How can a small protein grip a surface of strands and loops where nonpolar side chains lie among acidic, basic and other polar groups? It has to cover the greasy parts while leaving the polar ones with partners. Here the surface belongs to a fibronectin type-III domain-containing protein from Endopterygota, and the binder is a nanobody. All structures are modeled, and every verdict on binding is a prediction drawn from those models, not a measurement.

Target: MQNGPLPGPPTNVRVSEITATSVRLTWSYNEPEDLQYYVIQFKPKHANQAFSEISGIITMFYSVRNLSPYTEYEMYVIAVNNIGRGPPSAPAVVTTGETGTKS

Starting nanobody: QVQLQESGGGLVQAGGSLRLSCAASGRFGRIDAMGWFRQAPGTEREFVAAIRWSGGSTYYADSVKGRFTISIDKAKNTVYLQMNSLKPEDTAVYYCAAAIETSSGEYDQYWGQGTQVTVSS

In silico complex, binder last:
Amino acid sequence: MQNGPLPGPPTNVRVSEITATSVRLTWSYNEPEDLQYYVIQFKPKHANQAFSEISGIITMFYSVRNLSPYTEYEMYVIAVNNIGRGPPSAPAVVTTGETGTKS
Amino acid sequence: QVQLQESGGGLVQAGGSLRLSCAASGRFGRIDAMGWFRQAPGTEREFVAAIRWSGGSTYYADSVKGRFTISIDKAKNTVYLQMNSLKPEDTAVYYCAAAIETSSGEYDQYWGQGTQVTVSS
């Protein structure tokens, strides 16, 4: 049987460059050369719905686009290795800007 | 803007080889990484291989290790995927992914439009 643990959670998830419809996430991971890619899962914080998912992220940063304006989101980063997906990071909570909001 | 242009797809018999290329063009700063994903009808897009631009570290899905080789030509801002010992199960649309610094200094990940690879028995 192929051995090895699932990856641990990414850490230091931070949000920046917030607009009405996008945010930029950055995070850290120890020994990233052991990973295949990252996944971001996100949804409006108070919505009773499945998470949206962005898969195949090969960097420790990503700009999440096409978000609803003036909406509070919870977002998680997940590391993936040859064994499978690890547990999600601590949540990053962010509210997008209003429509017509600059920078 | 950044454009990724894949090429090299096509029809090939099982056991054959193909070489995919993906060139980044347009206005951008540094490339951090490039890689390949694939998607067959009715499935989710799956990881194939990736390479770090600076250090050249490579990563492969278990299903392709030993058969596929990822490489880069830094002068051409191009990543390659040499696919050997192809199997019908490798049939998919292959997508290039690249993590690239934009002219404004932001890093983001970009996707190509995909190139079809079909492996017949």

Residues are numbered sequentially along each chain, not by an antibody scheme. Every substitution is in the binder, and each trial is compared with the current lead. At first that is the starting nanobody, which the model cannot place on the target with confidence.

Q: What do A50Y and R52F, both in CDR2, do to the starting design?

A: The pair scores below it. A small residue and a positively charged one both become aromatic, but neither design has a reliable pose, so contacts cannot explain the difference.

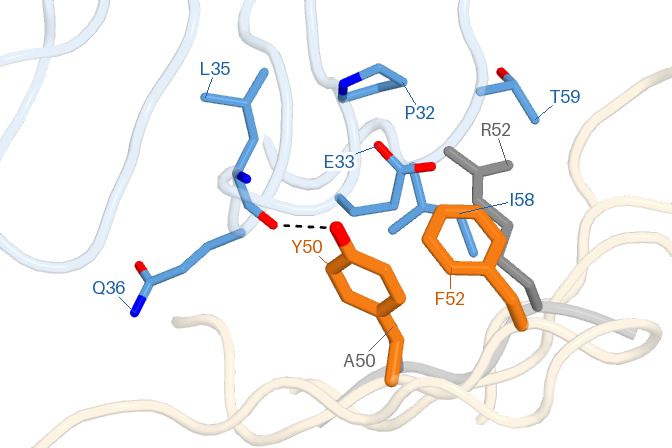
A50Y and R52F near target E33, L35 and I58, with old side chains in gray, new ones in orange and target residues in blue. Throughout, dashed lines are the polar contacts of just the one model drawn; the text goes by what most predictions agree on, which may be fewer bonds.

Q: What follows from A99G and Y107W in CDR3?

A: The predicted effect is strongly positive, and this becomes the current lead. A well-defined pose appears, with binder W107 against target F61 and binder G99 grazing target T59. The larger ring may cover F61 well, and losing a methyl group may let the loop lie closer, but their shares cannot be separated.

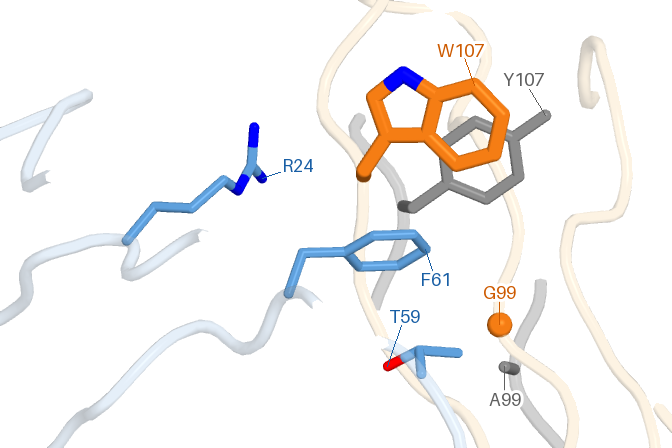
Y107W and A99G with target R24, T59 and F61.

Q: How does M34V in CDR1 fare together with W107F in CDR3?

A: It is predicted to impair binding. Binder position 34 only brushes target I58, before and after. Binder F107 keeps the contact with target F61, adds one with R24, and hydrogen-bonds to S63 through its backbone. These gains do not explain the decline; valine might support CDR1 less well than methionine.

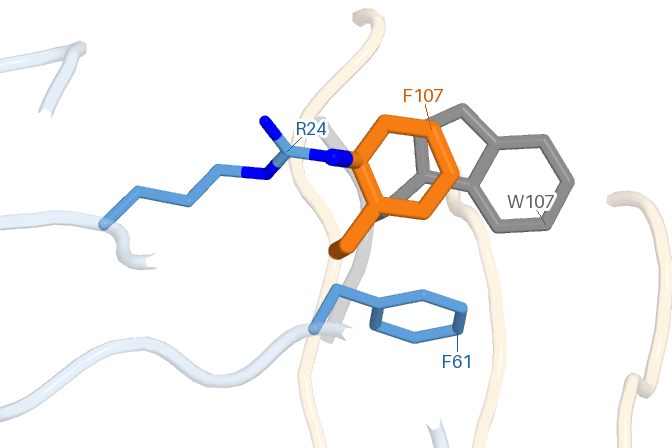
W107F beside target R24 and F61.

Q: What is the effect of Y59F in CDR2 with G99R in CDR3?

A: The variant scores far below the current lead and has no dependable pose. Binder Y59 had hydrogen-bonded to target E31 while lying against E31, E33 and L35, and phenylalanine lacks the hydroxyl for that bond. Arginine also puts a long, charged chain where glycine just met target T59. Either could be responsible.

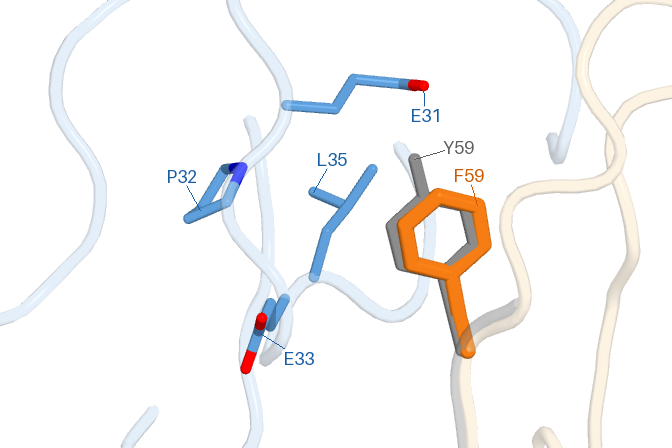
Y59F laid onto the earlier design's pose, with target E31, E33 and L35.

Q: Suppose CDR1 takes A33Y and CDR2 takes R52H. What results?

A: This is computed to be very unfavorable, and the placement becomes uncertain. In the current lead, binder A33 rests on target I58, while binder R52 forms a salt bridge with target E31 and a hydrogen bond to the I58 backbone. Histidine is shorter and mostly neutral, so it probably cannot do both jobs, and tyrosine may crowd I58.

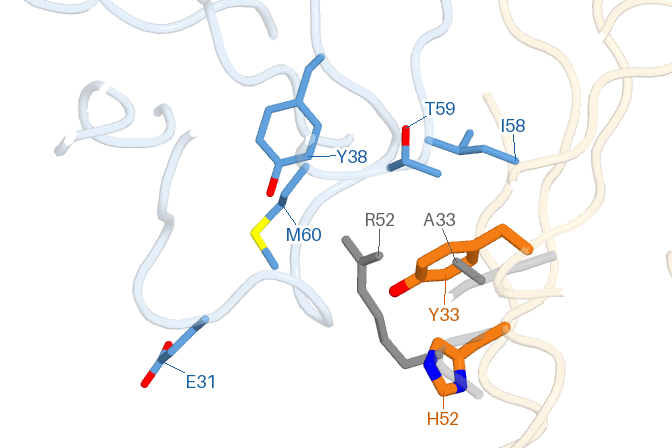
R52H and A33Y with target E31, I58 and T59.

Q: What about W107L and Q109D in CDR3?

A: The predicted effect is strongly negative, with no trustworthy pose. Leucine replaces the ring that lay on target F61. Binder Q109 had hydrogen-bonded to the backbone of target G56 and I58 and leaned on I57 and Y62. Aspartate is shorter, charged and unable to donate hydrogen bonds from its side chain, which makes it a plausible cause.

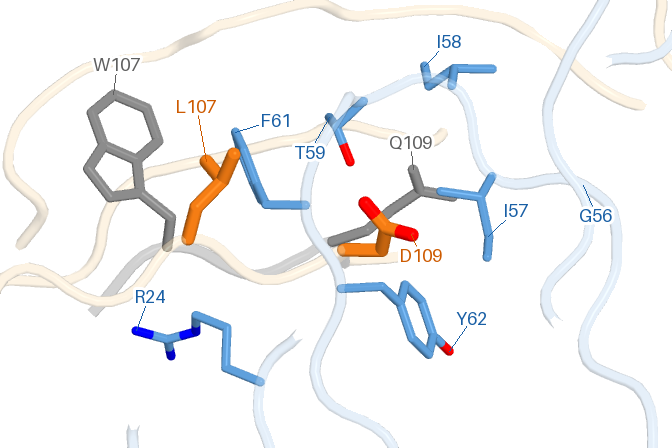
Q109D and W107L overlaid on the earlier pose, with target G56, I57, I58, F61 and Y62.

Q: Where do T58R in CDR2 and Q109I in CDR3 leave the design?

A: They leave it scoring far below the current lead, without a settled pose. Binder T58 had only skimmed target E33, so arginine there gives up little direct contact. Isoleucine at binder 109 is nonpolar enough for target I57 and Y62, but its side chain cannot bond to the target backbone. The glutamine amide is again a likely loss.

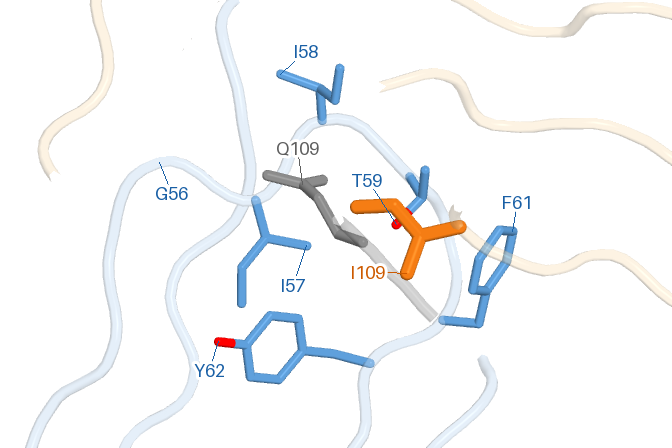
Q109I with target G56, I57, I58 and Y62.

Q: What happens when Y59F is paired with A97G, at the base of CDR3?

A: The combination is computed to be unfavorable, though a pose survives. Binder F59 still touches target E33 but loses the hydrogen bond to E31 and the packing against E31 and L35. Binder 97 stays in faint contact with target I58. The hydroxyl appears useful, and the surviving pose suggests that G99R contributed to the heavier loss seen earlier with Y59F.

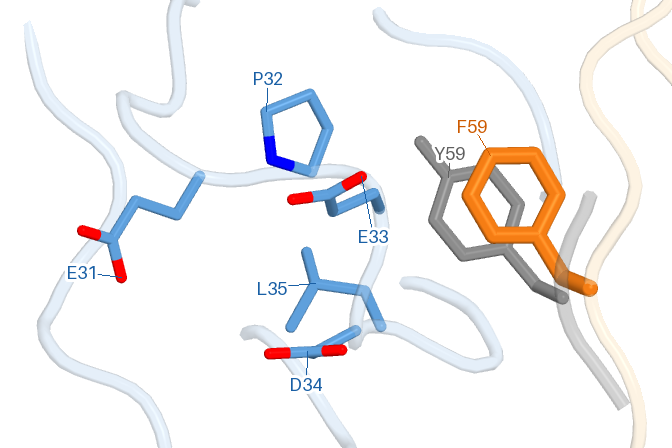
Y59F beside target E31, E33 and L35.

Q: How do G99E and I100V, neighbors in CDR3, compare with the current lead?

A: They are predicted to impair binding severely, and the model no longer places the nanobody reliably. Binder I100 had no persistent target contact, and valine is a conservative replacement. Suspicion falls more on glutamate at binder 99, which adds bulk and charge beside target T59 and restricts the loop's backbone.

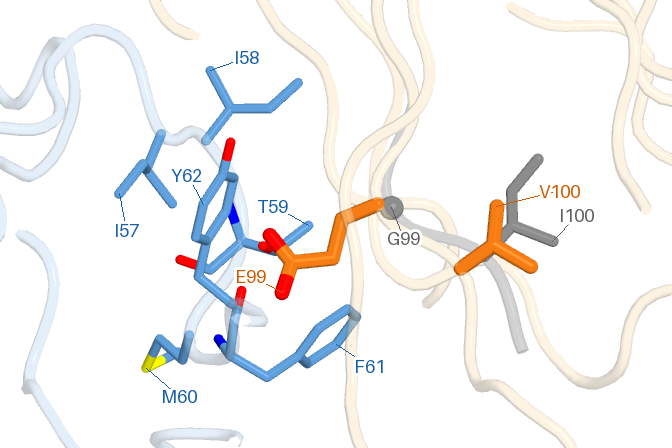
G99E and I100V superposed on the earlier pose, with target I58, T59 and F61.

Q: What does CDR3 do with W107L and D108G?

A: The variant scores above the current lead and replaces it. Binder L107 nestles against target R24, F61 and Y62, and its backbone hydrogen-bonds with S63, including a main-chain pairing like that between strands. Binder 108 gives up a salt bridge with target R65 and now just grazes Y62. Elsewhere, binder E106 is no longer close to the like-charged target E17, and binder Q109 loses its contact with Y62.

The loop may have settled into a fit worth more than the salt bridge. Leucine is evidently acceptable at 107, which points toward Q109D in its earlier pairing.

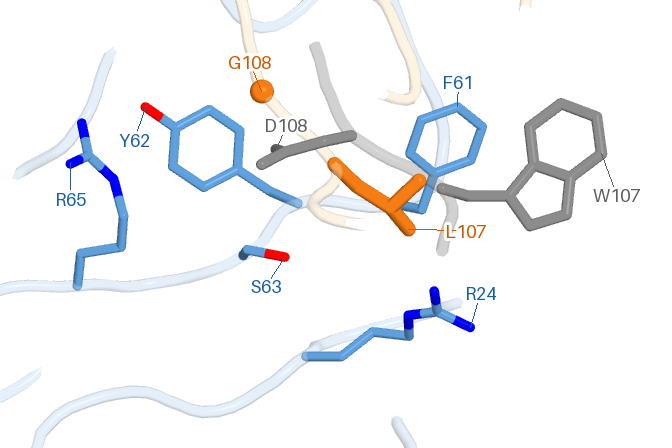
W107L and D108G with target R24, F61, Y62, S63 and R65.

Q: What comes of G35D in CDR1 and Q109R in CDR3?

A: The predicted effect is strongly negative, and the pose is no longer credible. Binder G35 had lain just within reach of target I58, so aspartate would bring charge to a nonpolar spot. Arginine can donate hydrogen bonds, but may be too long to copy those from binder Q109 to the backbone of target G56 and I58.

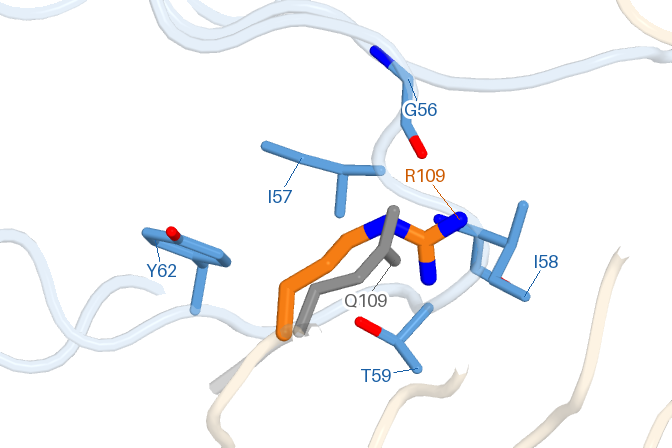
Q109R placed on the earlier pose, with target G56, I57 and I58.

Q: How does the design respond to D32Y in CDR1 and G108Q in CDR3?

A: The pair is predicted to improve binding and is carried forward. Binder D32 had touched target T59 and F61; tyrosine keeps only F61, but offers that ring an aromatic partner in place of a carboxylate. Binder Q108 hydrogen-bonds to the backbone of target S63 and lies along R65, where glycine had only grazed Y62. Binder A50 also gains contact with target I58. Both substitutions make chemical sense, and neither is tested alone.

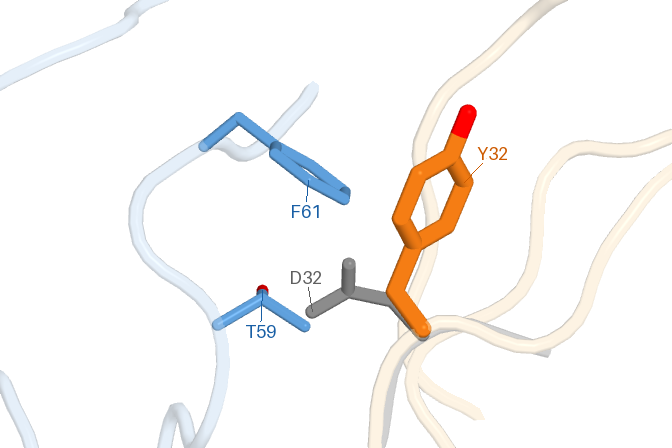
D32Y beside target T59 and F61.

Q: What do A97L and Q108W in CDR3 bring?

A: They are computed to be highly unfavorable. Binder L97 presses more fully on target I58, and binder Q109 regains target Y62, but binder F37 in the framework loses I58. Binder W108 stays against target R65 without the hydrogen bond to S63. The added bulk seems to displace useful contacts.

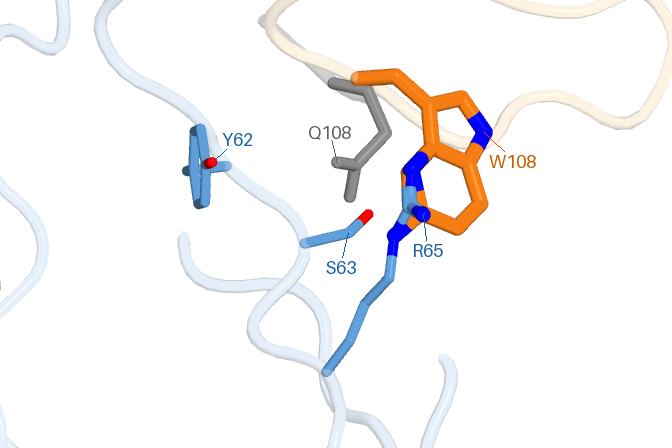
Q108W with target Y62, S63 and R65.

Q: What is the result of G35L in CDR1 with L107I in CDR3?

A: The design scores far below the current lead, and its position on the target becomes doubtful. Leucine at binder 35 may not fit where glycine sat beside target I58. Isoleucine at binder 107 branches nearer the backbone than leucine, which could disturb the packing with target R24 and F61 and the bonds to S63.

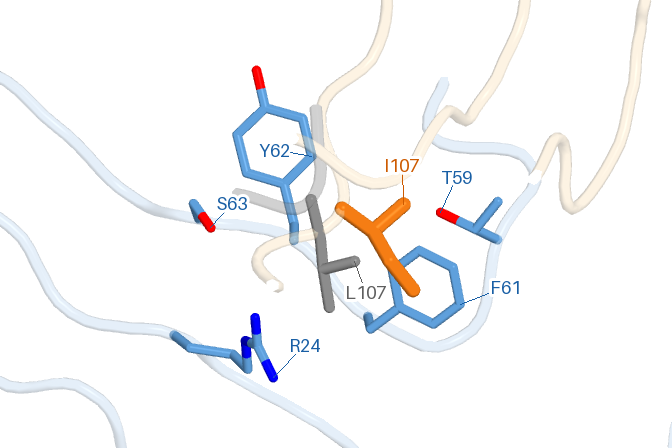
L107I mapped onto the earlier pose, with target R24, F61 and S63.

Q: What do Q108R and Q109M in CDR3 change?

A: Their predicted effect is strongly negative, although a pose remains. Binder R108 loses the bond to target S63 and sets its positive charge near target R65. Binder M109 touches target I57, I58 and Y62 but forfeits the hydrogen bonds to the G56 and I58 backbone. Extra nonpolar contact apparently cannot offset the repulsion and lost bonds together.

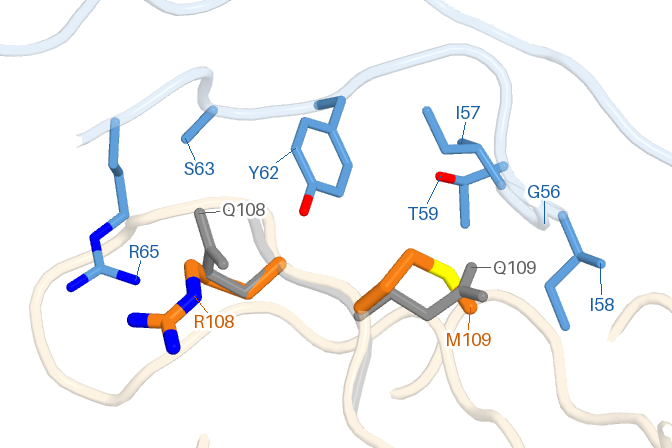
Q109M and Q108R with target G56, I57, I58, S63 and R65.

Q: How do Y32I in CDR1 and G99A in CDR3 fare?

A: They are predicted to impair binding sharply, leaving no convincing pose. Isoleucine removes the binder ring that met target F61, and alanine restores the starting methyl group at binder 99. Every design with alanine, arginine or glutamate there lacks a reliable pose, which suggests a need for glycine, though no trial changes that position alone.

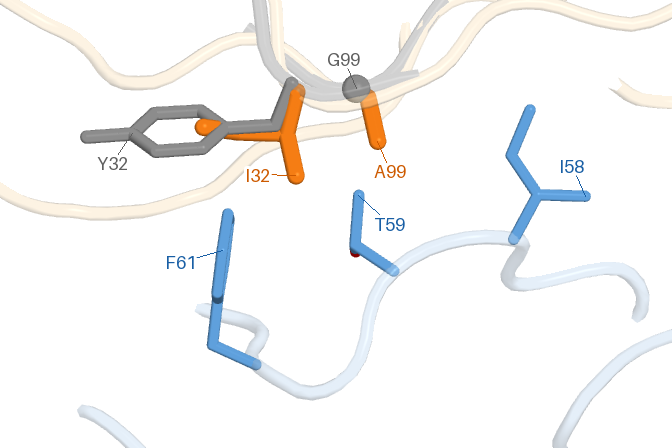
Y32I and G99A set onto the earlier pose, with target I58, T59 and F61.

The best design overall is the one formed by D32Y and G108Q. It differs from the start by D32Y, A99G, Y107L and D108Q, scores far above it, and has a confidently predicted interface.

Final nanobody: QVQLQESGGGLVQAGGSLRLSCAASGRFGRIYAMGWFRQAPGTEREFVAAIRWSGGSTYYADSVKGRFTISIDKAKNTVYLQMNSLKPEDTAVYYCAAGIETSSGELQQYWGQGTQVTVSS

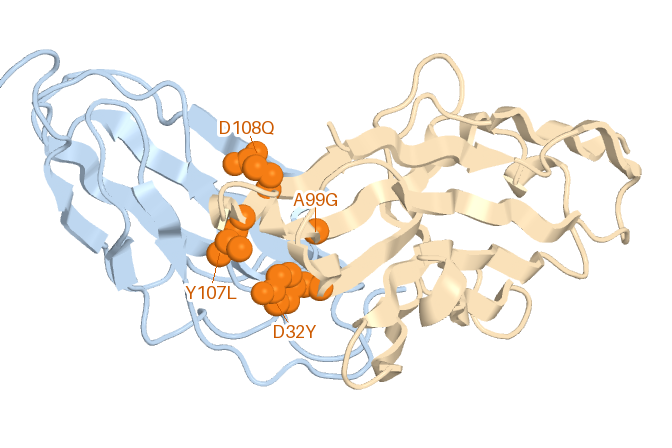
The whole final complex, with the target in pale blue, the binder in pale orange and the side chains that differ from the start as orange spheres.

What does this target want from a binder? The predictions favor nonpolar cover for target I58, supplied by binder A33, F37 and A50, and for target F61, supplied by the ring of binder Y32 and by L107. They also favor partners for the exposed target backbone: binder Q109 for G56 and I58, and binder Q108 and the main chain of L107 for S63.

Around this core, target E31 takes a positive charge from binder R52 and a hydroxyl from binder Y59, while target R65 pairs with binder E106. The binder framework helps too, with F47 against target Q36 and Y37, and Y60 and D62 hydrogen-bonding to target N82.

Since the substitutions all come in pairs, the cautions are inferences. The predictions favor keeping glycine at binder 35 and 99, alanine at 33 and 97, and glutamine at 109. They argue against positive charge beside target R65, and against trading hydrogen bonds to the target backbone for hydrophobic bulk.